# Sequence edits to a minibinder against the transcriptional regulator Xre

The target was the transcriptional regulator Xre from Sphingomonadales.

Target sequence (possibly a single domain): MERKSVVTRVPKVEVPVVDVAAIRASTGLSQSAFARSIGVPKGTLLNWEHGRRRPTGPAQVLLAMIAKKPSLVSELLR

Starting minibinder sequence: SDEYEEIIELFILAGRMMLRDPSPDFYKLFITALKIFRRILRDMGSSGDIRILERILREAEENGGDKERRRRSVEEALRFLRRVLREIRRKRSQ

Predicted complex (target, then binder):
């Protein structure tokens, strides 16, 4: 069981998206490549990783999907 | 597998959130997430469902500037994935 440092308030879903940097690291992608793969500006990703903004709505769920199976991100780059 | 079920459930949650706030930015992320299911359906051997997903993606990627069209695309995607989820669950119970 992977240890998670912080659990955000996600009242109905038990999949935390708090640690965006850890999710990206699990994919092996740089910040630039990861941002491109999920279709967000790099600045948005940096804000998420540094805690200045939280991903909301579909972004939080997309990150949770990638956390479940990081290899799926490769489909987005092709 | 159990992880594909969980991923589909997460996607259905995202679609419900999208129906409540169908902003263009959230819609773009929803389409991106939907592309992941090409891989999942391929891994499951569901060629007929892949063709259905490709049609849904093409329609969703067409001009999404209309809020009502975005809502309809999301509803269609959710209906499709709920059916896929029910099939997975039914096969596991047999």
């Amino acid at each position: 069981m992977e240890r998670k440092s912080v659990v955000t308030r996600v009242p109905k879903v038990e999949v935390p998206v708090v640690d965006v940097a850890a999710i990206r690291a699990s994919t092996g992608l740089s910040q630039s490549a990861f941002a491109r793969s999920i279709g967000v500006p790099k600045g948005t990703l940096l804000n998420w990783e540094h805690g200045r903004r939280r991903p909301t709505g579909p972004a939080q769920v997309l990150l949770a999907m990638i956390a479940k199976k990081p290899s799926l991100v490769s489909e987005l780059l092709r | 597998s159990d992880e594909y079920e969980e991923i589909i459930e997460l996607f259905i949650l995202a679609g419900r959130m999208m129906l409540r706030d169908p902003s263009p930015d959230f819609y773009k992320l929803f389409i991106t997430a939907l592309k992941i299911f090409r891989r999942i359906l391929r891994d499951m051997g569901s060629s007929g469902d892949i063709r259905i997903l490709e049609r849904i993606l093409r329609e969703a990627e067409e001009n999404g500037g209309d809020k009502e069209r975005r809502r309809r695309s999301v509803e269609e995607a959710l209906r499709f994935l709920r059916r896929v989820l029910r099939e997975i669950r039914r096969k596991r119970s047999q």

All structures and binding outcomes described here came from prediction, not from measurement.

## Candidate 1

Changing aspartate 43 to glutamate, in binder helix 2, was predicted to weaken binding. Asp43 had made no consistent contact with the target, yet the glutamate variant could not be placed on it reliably. The edit kept the negative charge and added only one methylene group, and the contacts did not explain its cost. The starting design remained the incumbent.

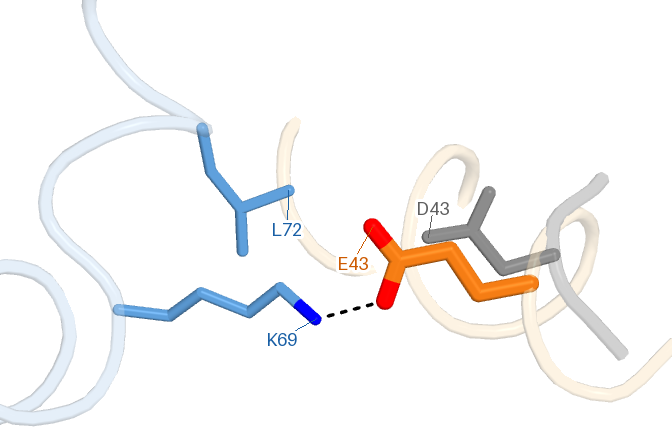
Binder aspartate 43 (gray, old side chain) to glutamate (orange, new side chain), with target Lys69 and Leu72 (blue). Each close-up shows one of several predicted models, with close polar atoms joined by dashes; the discussion ignores those that don't recur across predictions.

## Candidate 2

The edit of lysine 28 to aspartate, in helix 2, was computed to be unfavorable. Lys28 had only grazed target Gly39, and the variant had no dependable bound arrangement. Charge reversal or aspartate's low helix propensity may have mattered more than that marginal contact. Lysine was retained.

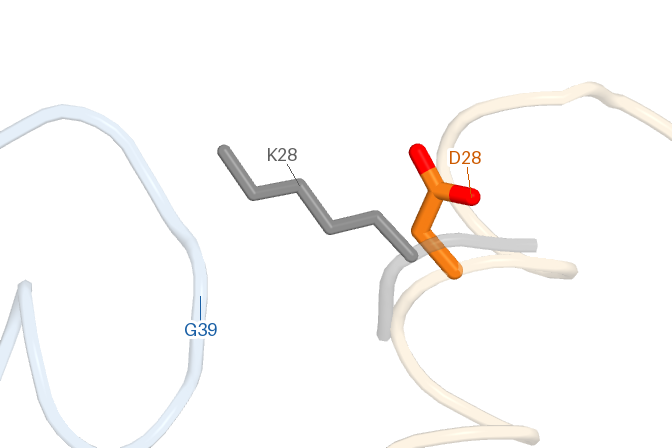
Binder lysine 28 to aspartate, with target Gly39.

## Candidate 3

Glutamate 3 to aspartate in helix 1, together with leucine 29 to isoleucine in helix 2, left predicted binding about the same. The shorter Asp3 lost the salt bridge to target Lys69. Meanwhile, Ile29 touched target Pro58, Ala59 and Leu62, where leucine had touched only Ala59. The loss and gain may have offset each other, but neither edit was tested alone, and neither was kept.

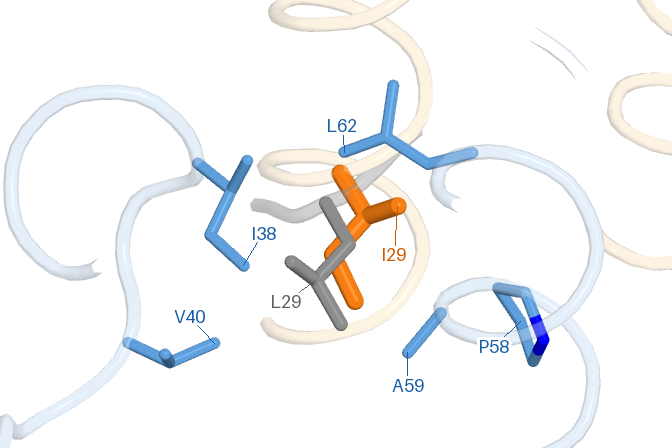
Binder leucine 29 to isoleucine, with target Ile38, Val40, Pro58, Ala59 and Leu62.

## Candidate 4

Changing isoleucine 7 to alanine, in helix 1, was predicted to weaken binding. Ile7 had rested against target Met65 and Lys68, and without it the binder's placement became uncertain. A lone methyl group was probably too small to cover the methionine and the hydrocarbon portion of the lysine. The edit was discarded.

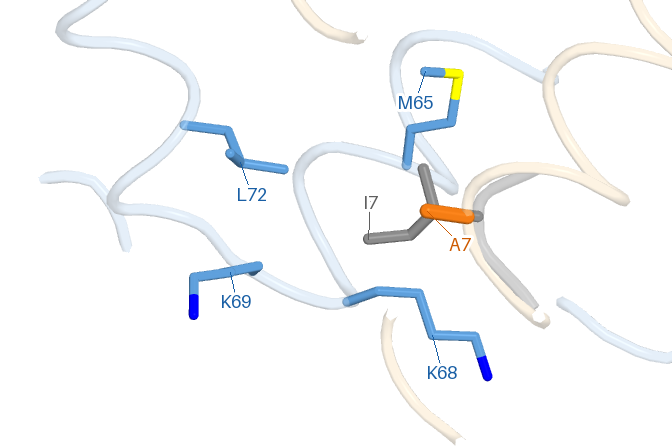
Binder isoleucine 7 to alanine, overlaid on the incumbent's pose, with target Met65, Lys68, Lys69 and Leu72.

## Candidate 5

Two helix 1 edits, leucine 13 to valine and methionine 17 to tyrosine, were together computed to be roughly neutral. Binder position 13 stayed peripheral: leucine had brushed target Val13 and Val61, while valine brushed Pro11, Val15 and Val61. Tyr17 kept methionine's contact with target Gly57 and added Pro58. Elsewhere, binder Glu9 reached target Val13, but binder Glu3 lost its salt bridge to Lys69. The incumbent was unchanged.

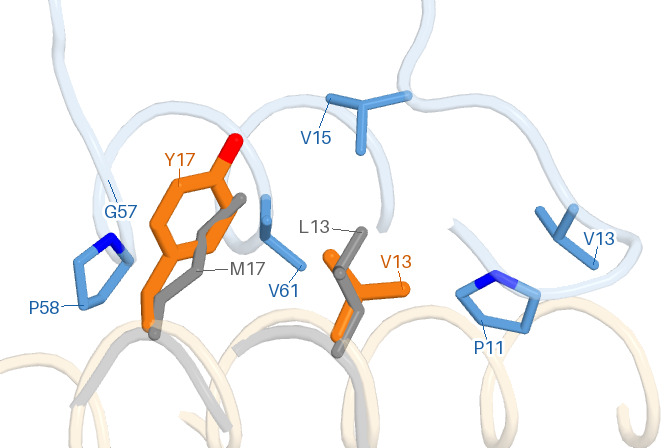
Binder leucine 13 to valine and methionine 17 to tyrosine, with target Pro11, Val13, Val15, Gly57, Pro58 and Val61.

## Candidate 6

Weaker binding was predicted for arginine 39 to tyrosine, in helix 2. Arg39 had lain against target Leu72 and Glu75, whereas the variant yielded no reliable complex. Arginine plausibly suited this mixed surface by offering a flexible hydrocarbon stem to the leucine and a positive charge near the glutamate, a combination that tyrosine lacks. Arginine was kept.

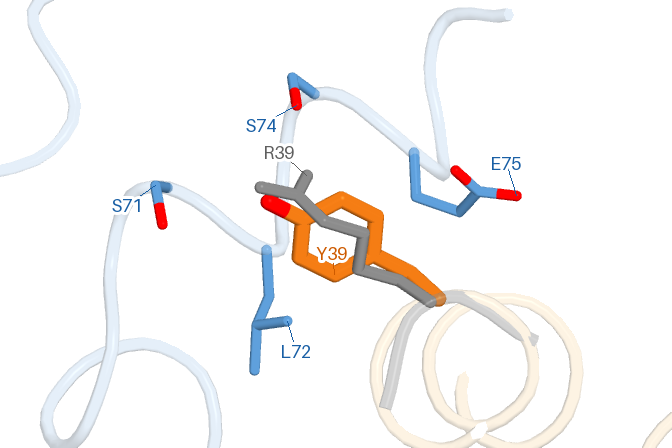
Binder arginine 39 to tyrosine, overlaid on the incumbent's pose, with target Ser71, Leu72, Ser74 and Glu75.

## Candidate 7

Changing isoleucine 36 to leucine, in helix 2, was predicted to strengthen binding. Leu36 preserved the contacts with target Leu72 and Leu76 and also reached Met65. Binder Thr32 gained target Leu62, although binder Leu10 lost Met65 and binder Glu3 lost its salt bridge to Lys69. Moving the branch point away from the backbone may have fitted this hydrophobic patch better, and leucine also forms helices more readily than isoleucine. This candidate became the incumbent.

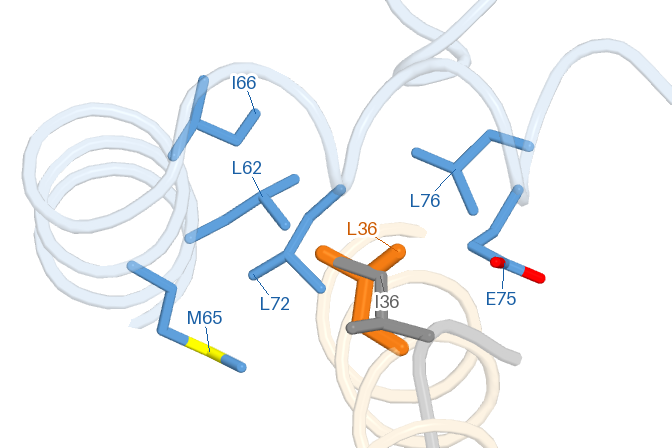
Binder isoleucine 36 to leucine, with target Leu62, Met65, Ile66, Leu72, Glu75 and Leu76.

## Candidate 8

The edit of lysine 35 to leucine, in helix 2, was computed to be strongly unfavorable. Lys35 had made only glancing contact with target Leu76, and the variant could not be positioned with confidence. So slight a contact did not account for so large an effect, though a charged residue may be preferred at this edge of the interface. The edit was dropped.

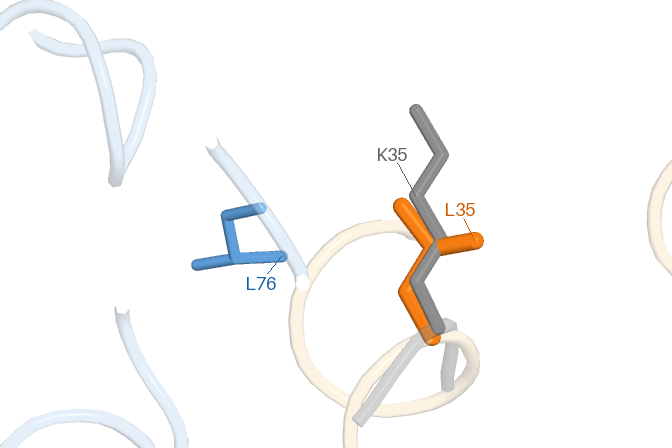
Binder lysine 35 to leucine, overlaid on the incumbent's pose, with target Leu76.

## Candidate 9

Changing phenylalanine 11 to alanine, in helix 1, was computed to be favorable. Both side chains contacted target Met65, but with alanine the binder shifted on the target. Binder Leu10 gained contacts with target Val61 and Ala64, and the salt bridge to target Lys69 passed from binder Asp43 to Glu3. Removing the bulky ring may have let helix 1 settle more comfortably. The edit was carried forward.

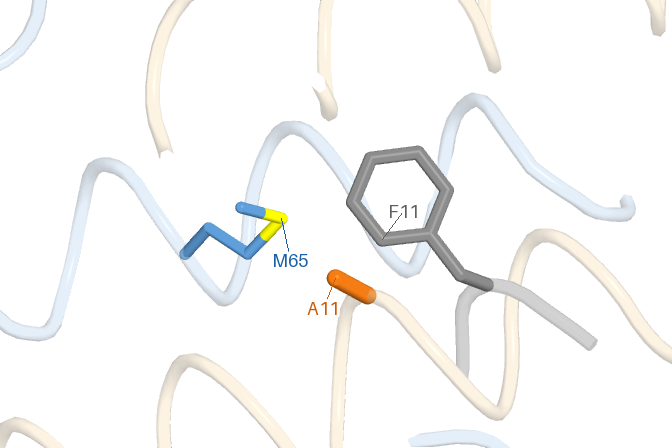
Binder phenylalanine 11 to alanine, with target Met65.

## Candidate 10

The helix 1 edit of isoleucine 7 to leucine made little difference to predicted binding. In the incumbent, Ile7 contacted target Met65, Lys68, Lys69 and Leu72, and leucine kept only the first two. Binder Leu10 gained target Lys68, while binder Ala11 and Ala33 lost Met65. Taken with the earlier alanine variant, this suggested that position 7 needed hydrophobic bulk more than a particular branching pattern. Isoleucine stayed.

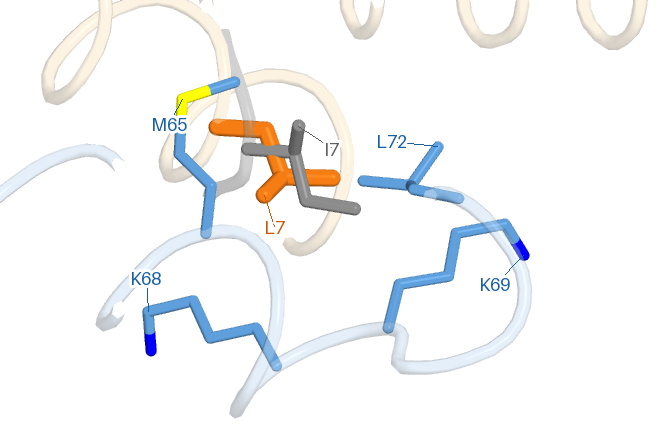
Binder isoleucine 7 to leucine, with target Met65, Lys68, Lys69 and Leu72.

## Candidate 11

Two helix 2 edits, proline 24 to glutamate and threonine 32 to valine, were together predicted to strengthen binding. Neither residue at position 24 engaged the target consistently, and Val32 met the same target residues as threonine had: Ile38, Leu62 and Leu76. Binder Glu6 gained contact with target Lys68 and binder Arg39 formed a salt bridge to Glu75, while binder Phe26 lost Gly57.

Exchanging a hydroxyl for a methyl group plausibly suited the nonpolar surroundings of position 32, but removing the proline could also have affected the helix. Their contributions could not be separated, and both edits entered the incumbent.

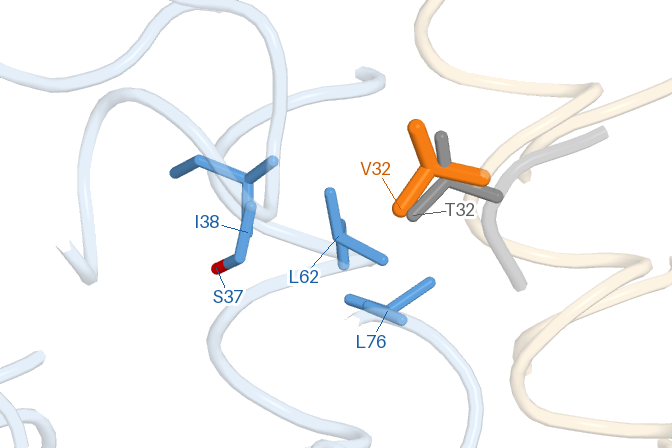
Binder threonine 32 to valine, with target Ser37, Ile38, Leu62 and Leu76.

## Candidate 12

The edit of arginine 16 to glutamate, in helix 1, was computed to be favorable. Neither side chain made a persistent contact with the target, so the contacts offered no explanation. A longer-range electrostatic effect was possible, given the target's many basic residues. Glu16 was carried forward.

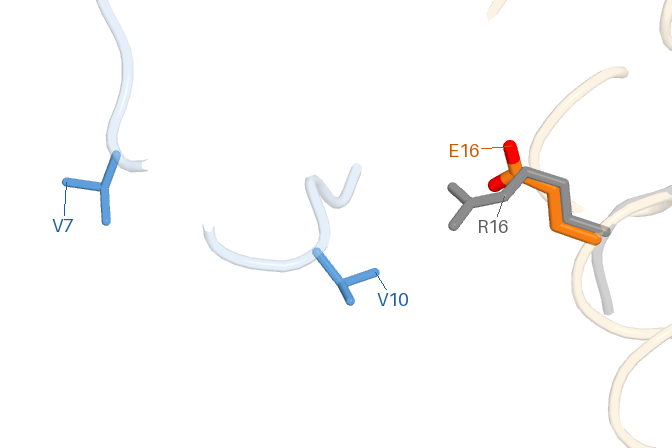
Binder arginine 16 to glutamate, with target Val7 and Val10.

## Candidate 13

Leucine 13 to lysine in helix 1, combined with arginine 38 to tyrosine in helix 2, was predicted to weaken binding greatly. Binder Leu13 had contacted target Val61, and lysine spread across target Val13, Val15 and Val61. Arg38 had lain against target Glu75 and formed a salt bridge with it, whereas tyrosine found no lasting partner. Binder Ile7, Leu10 and Val32 also lost target Leu72, Val13 and Leu76, respectively.

Placing a charge among valines, removing the ion pair, or both could have been responsible. Neither edit was kept.

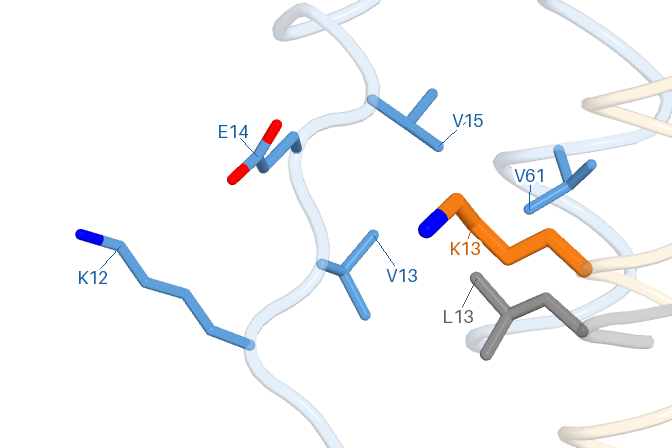
Binder leucine 13 to lysine, with target Lys12, Val13, Glu14, Val15 and Val61.

## Candidate 14

Methionine 17 to tyrosine, this time the only edit, was computed to be unfavorable. At this helix 1 position, both side chains contacted target Gly57, Pro58 and Val61. However, binder Leu29 lost target Pro58 and binder Ile40 lost Lys69. The rigid ring may have disturbed packing elsewhere without reaching anything new. Any such cost seemed to depend on context, since tyrosine had been tolerated alongside valine 13 in candidate 5. Methionine was retained.

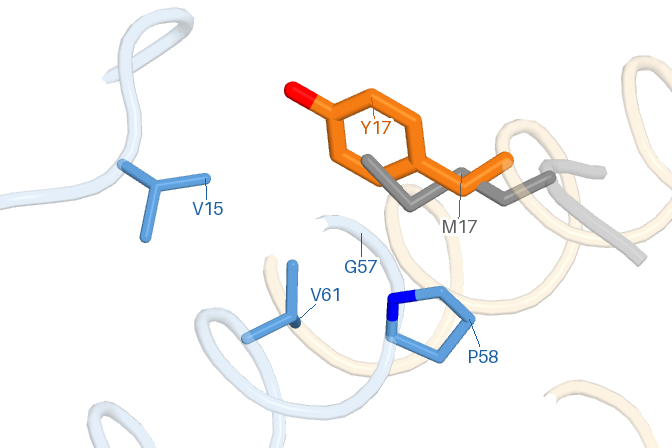
Binder methionine 17 to tyrosine, with target Val15, Gly57, Pro58 and Val61.

## Candidate 15

Alanine 14 to leucine in helix 1, combined with leucine 36 to alanine in helix 2, was predicted to strengthen binding. Position 14 exchanged its contact with target Val61 for one with Pro58. Leu36 had touched target Leu62, Met65, Ile66, Leu72 and Leu76, of which alanine kept only Leu76. Binder Arg38 gained a hydrogen bond to the backbone of target Glu75, and binder Arg39 reached Lys69. Binder Ile7 and Lys35 lost target Leu72 and Leu76, respectively.

Adding bulk on one helix while removing it from the other may have seated the pair better, although neither edit could be credited alone. Both were carried forward.

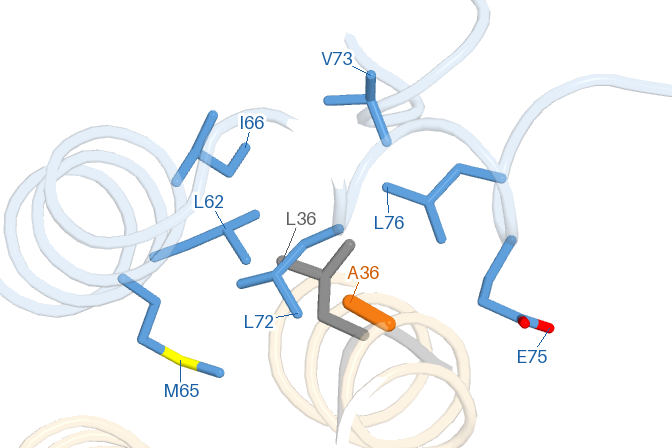
Binder leucine 36 to alanine, with target Leu62, Met65, Ile66, Leu72 and Leu76.

## Candidate 16

Predicted binding was essentially unchanged by alanine 36 to leucine with isoleucine 40 to leucine, both in helix 2. Leu36 added target Met65, Ile66 and Leu72 to alanine's contact with Leu76, while Leu40 kept target Leu72 but lost Lys69. Binder Ile7 and Lys35 recovered target Leu72 and Leu76. In exchange, binder Arg38 lost its hydrogen bond to the Glu75 backbone, and binder Leu10 and Arg39 lost target Lys68 and Lys69, respectively. The added hydrophobic packing may have been offset by these losses. The incumbent was retained.

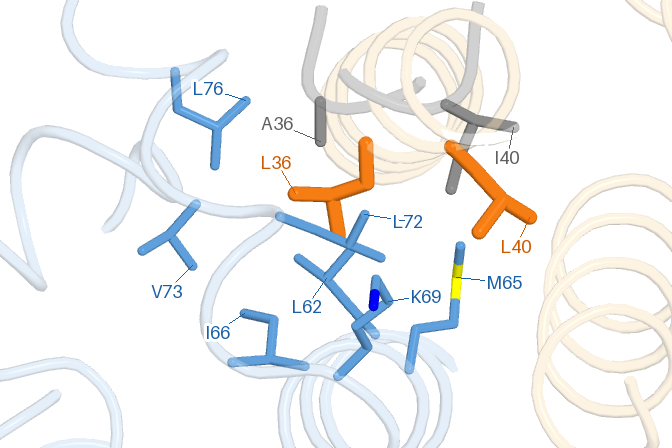
Binder alanine 36 to leucine and isoleucine 40 to leucine, with target Met65, Ile66, Lys69, Leu72 and Leu76.

## Final design and target preferences

Candidate 15 was the best design overall and was predicted to bind far more strongly than the starting design. Its net edits were phenylalanine 11 to alanine, alanine 14 to leucine, arginine 16 to glutamate, proline 24 to glutamate, threonine 32 to valine and isoleucine 36 to alanine.

Final sequence: SDEYEEIIELAILLGEMMLRDPSEDFYKLFIVALKAFRRILRDMGSSGDIRILERILREAEENGGDKERRRRSVEEALRFLRRVLREIRRKRSQ

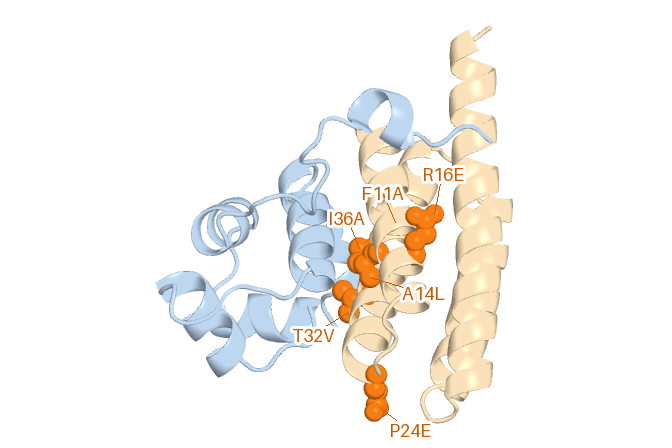
The final complex, with the target in pale blue, the binder in pale orange and side chains that differ from the start as orange spheres.

The predictions favored two helices presenting a hydrophobic face with charged borders. On binder helix 1, Leu10, Ala11, Leu13, Leu14 and Met17 covered the target surface around Pro58, Val61 and Met65, while Ile7 lay against target Lys68 and Lys69. On helix 2, Phe26 and Leu29 met target Pro58, Val32 met Ile38, Leu62 and Leu76, and Ile40 met Lys69 and Leu72. At the borders, binder Glu3, Glu6 and Asp43 paired with target Lys68 or Lys69, and binder Arg38, Arg39 and Arg42 converged on target Glu75.

Within that face, the predictions favored a sizeable aliphatic residue at binder position 7, a small one at 11 and methionine over tyrosine at 17. Valine 32 was favored together with glutamate 24, as was leucine 14 together with alanine 36. Away from direct contact, glutamate was preferred to arginine at 16. The predictions argued against alanine at 7, tyrosine at 39, and lysine at 13 combined with tyrosine at 38. They also disfavored aspartate at 28, glutamate at 43 and especially leucine at 35, even though those positions had made little contact with the target when edited.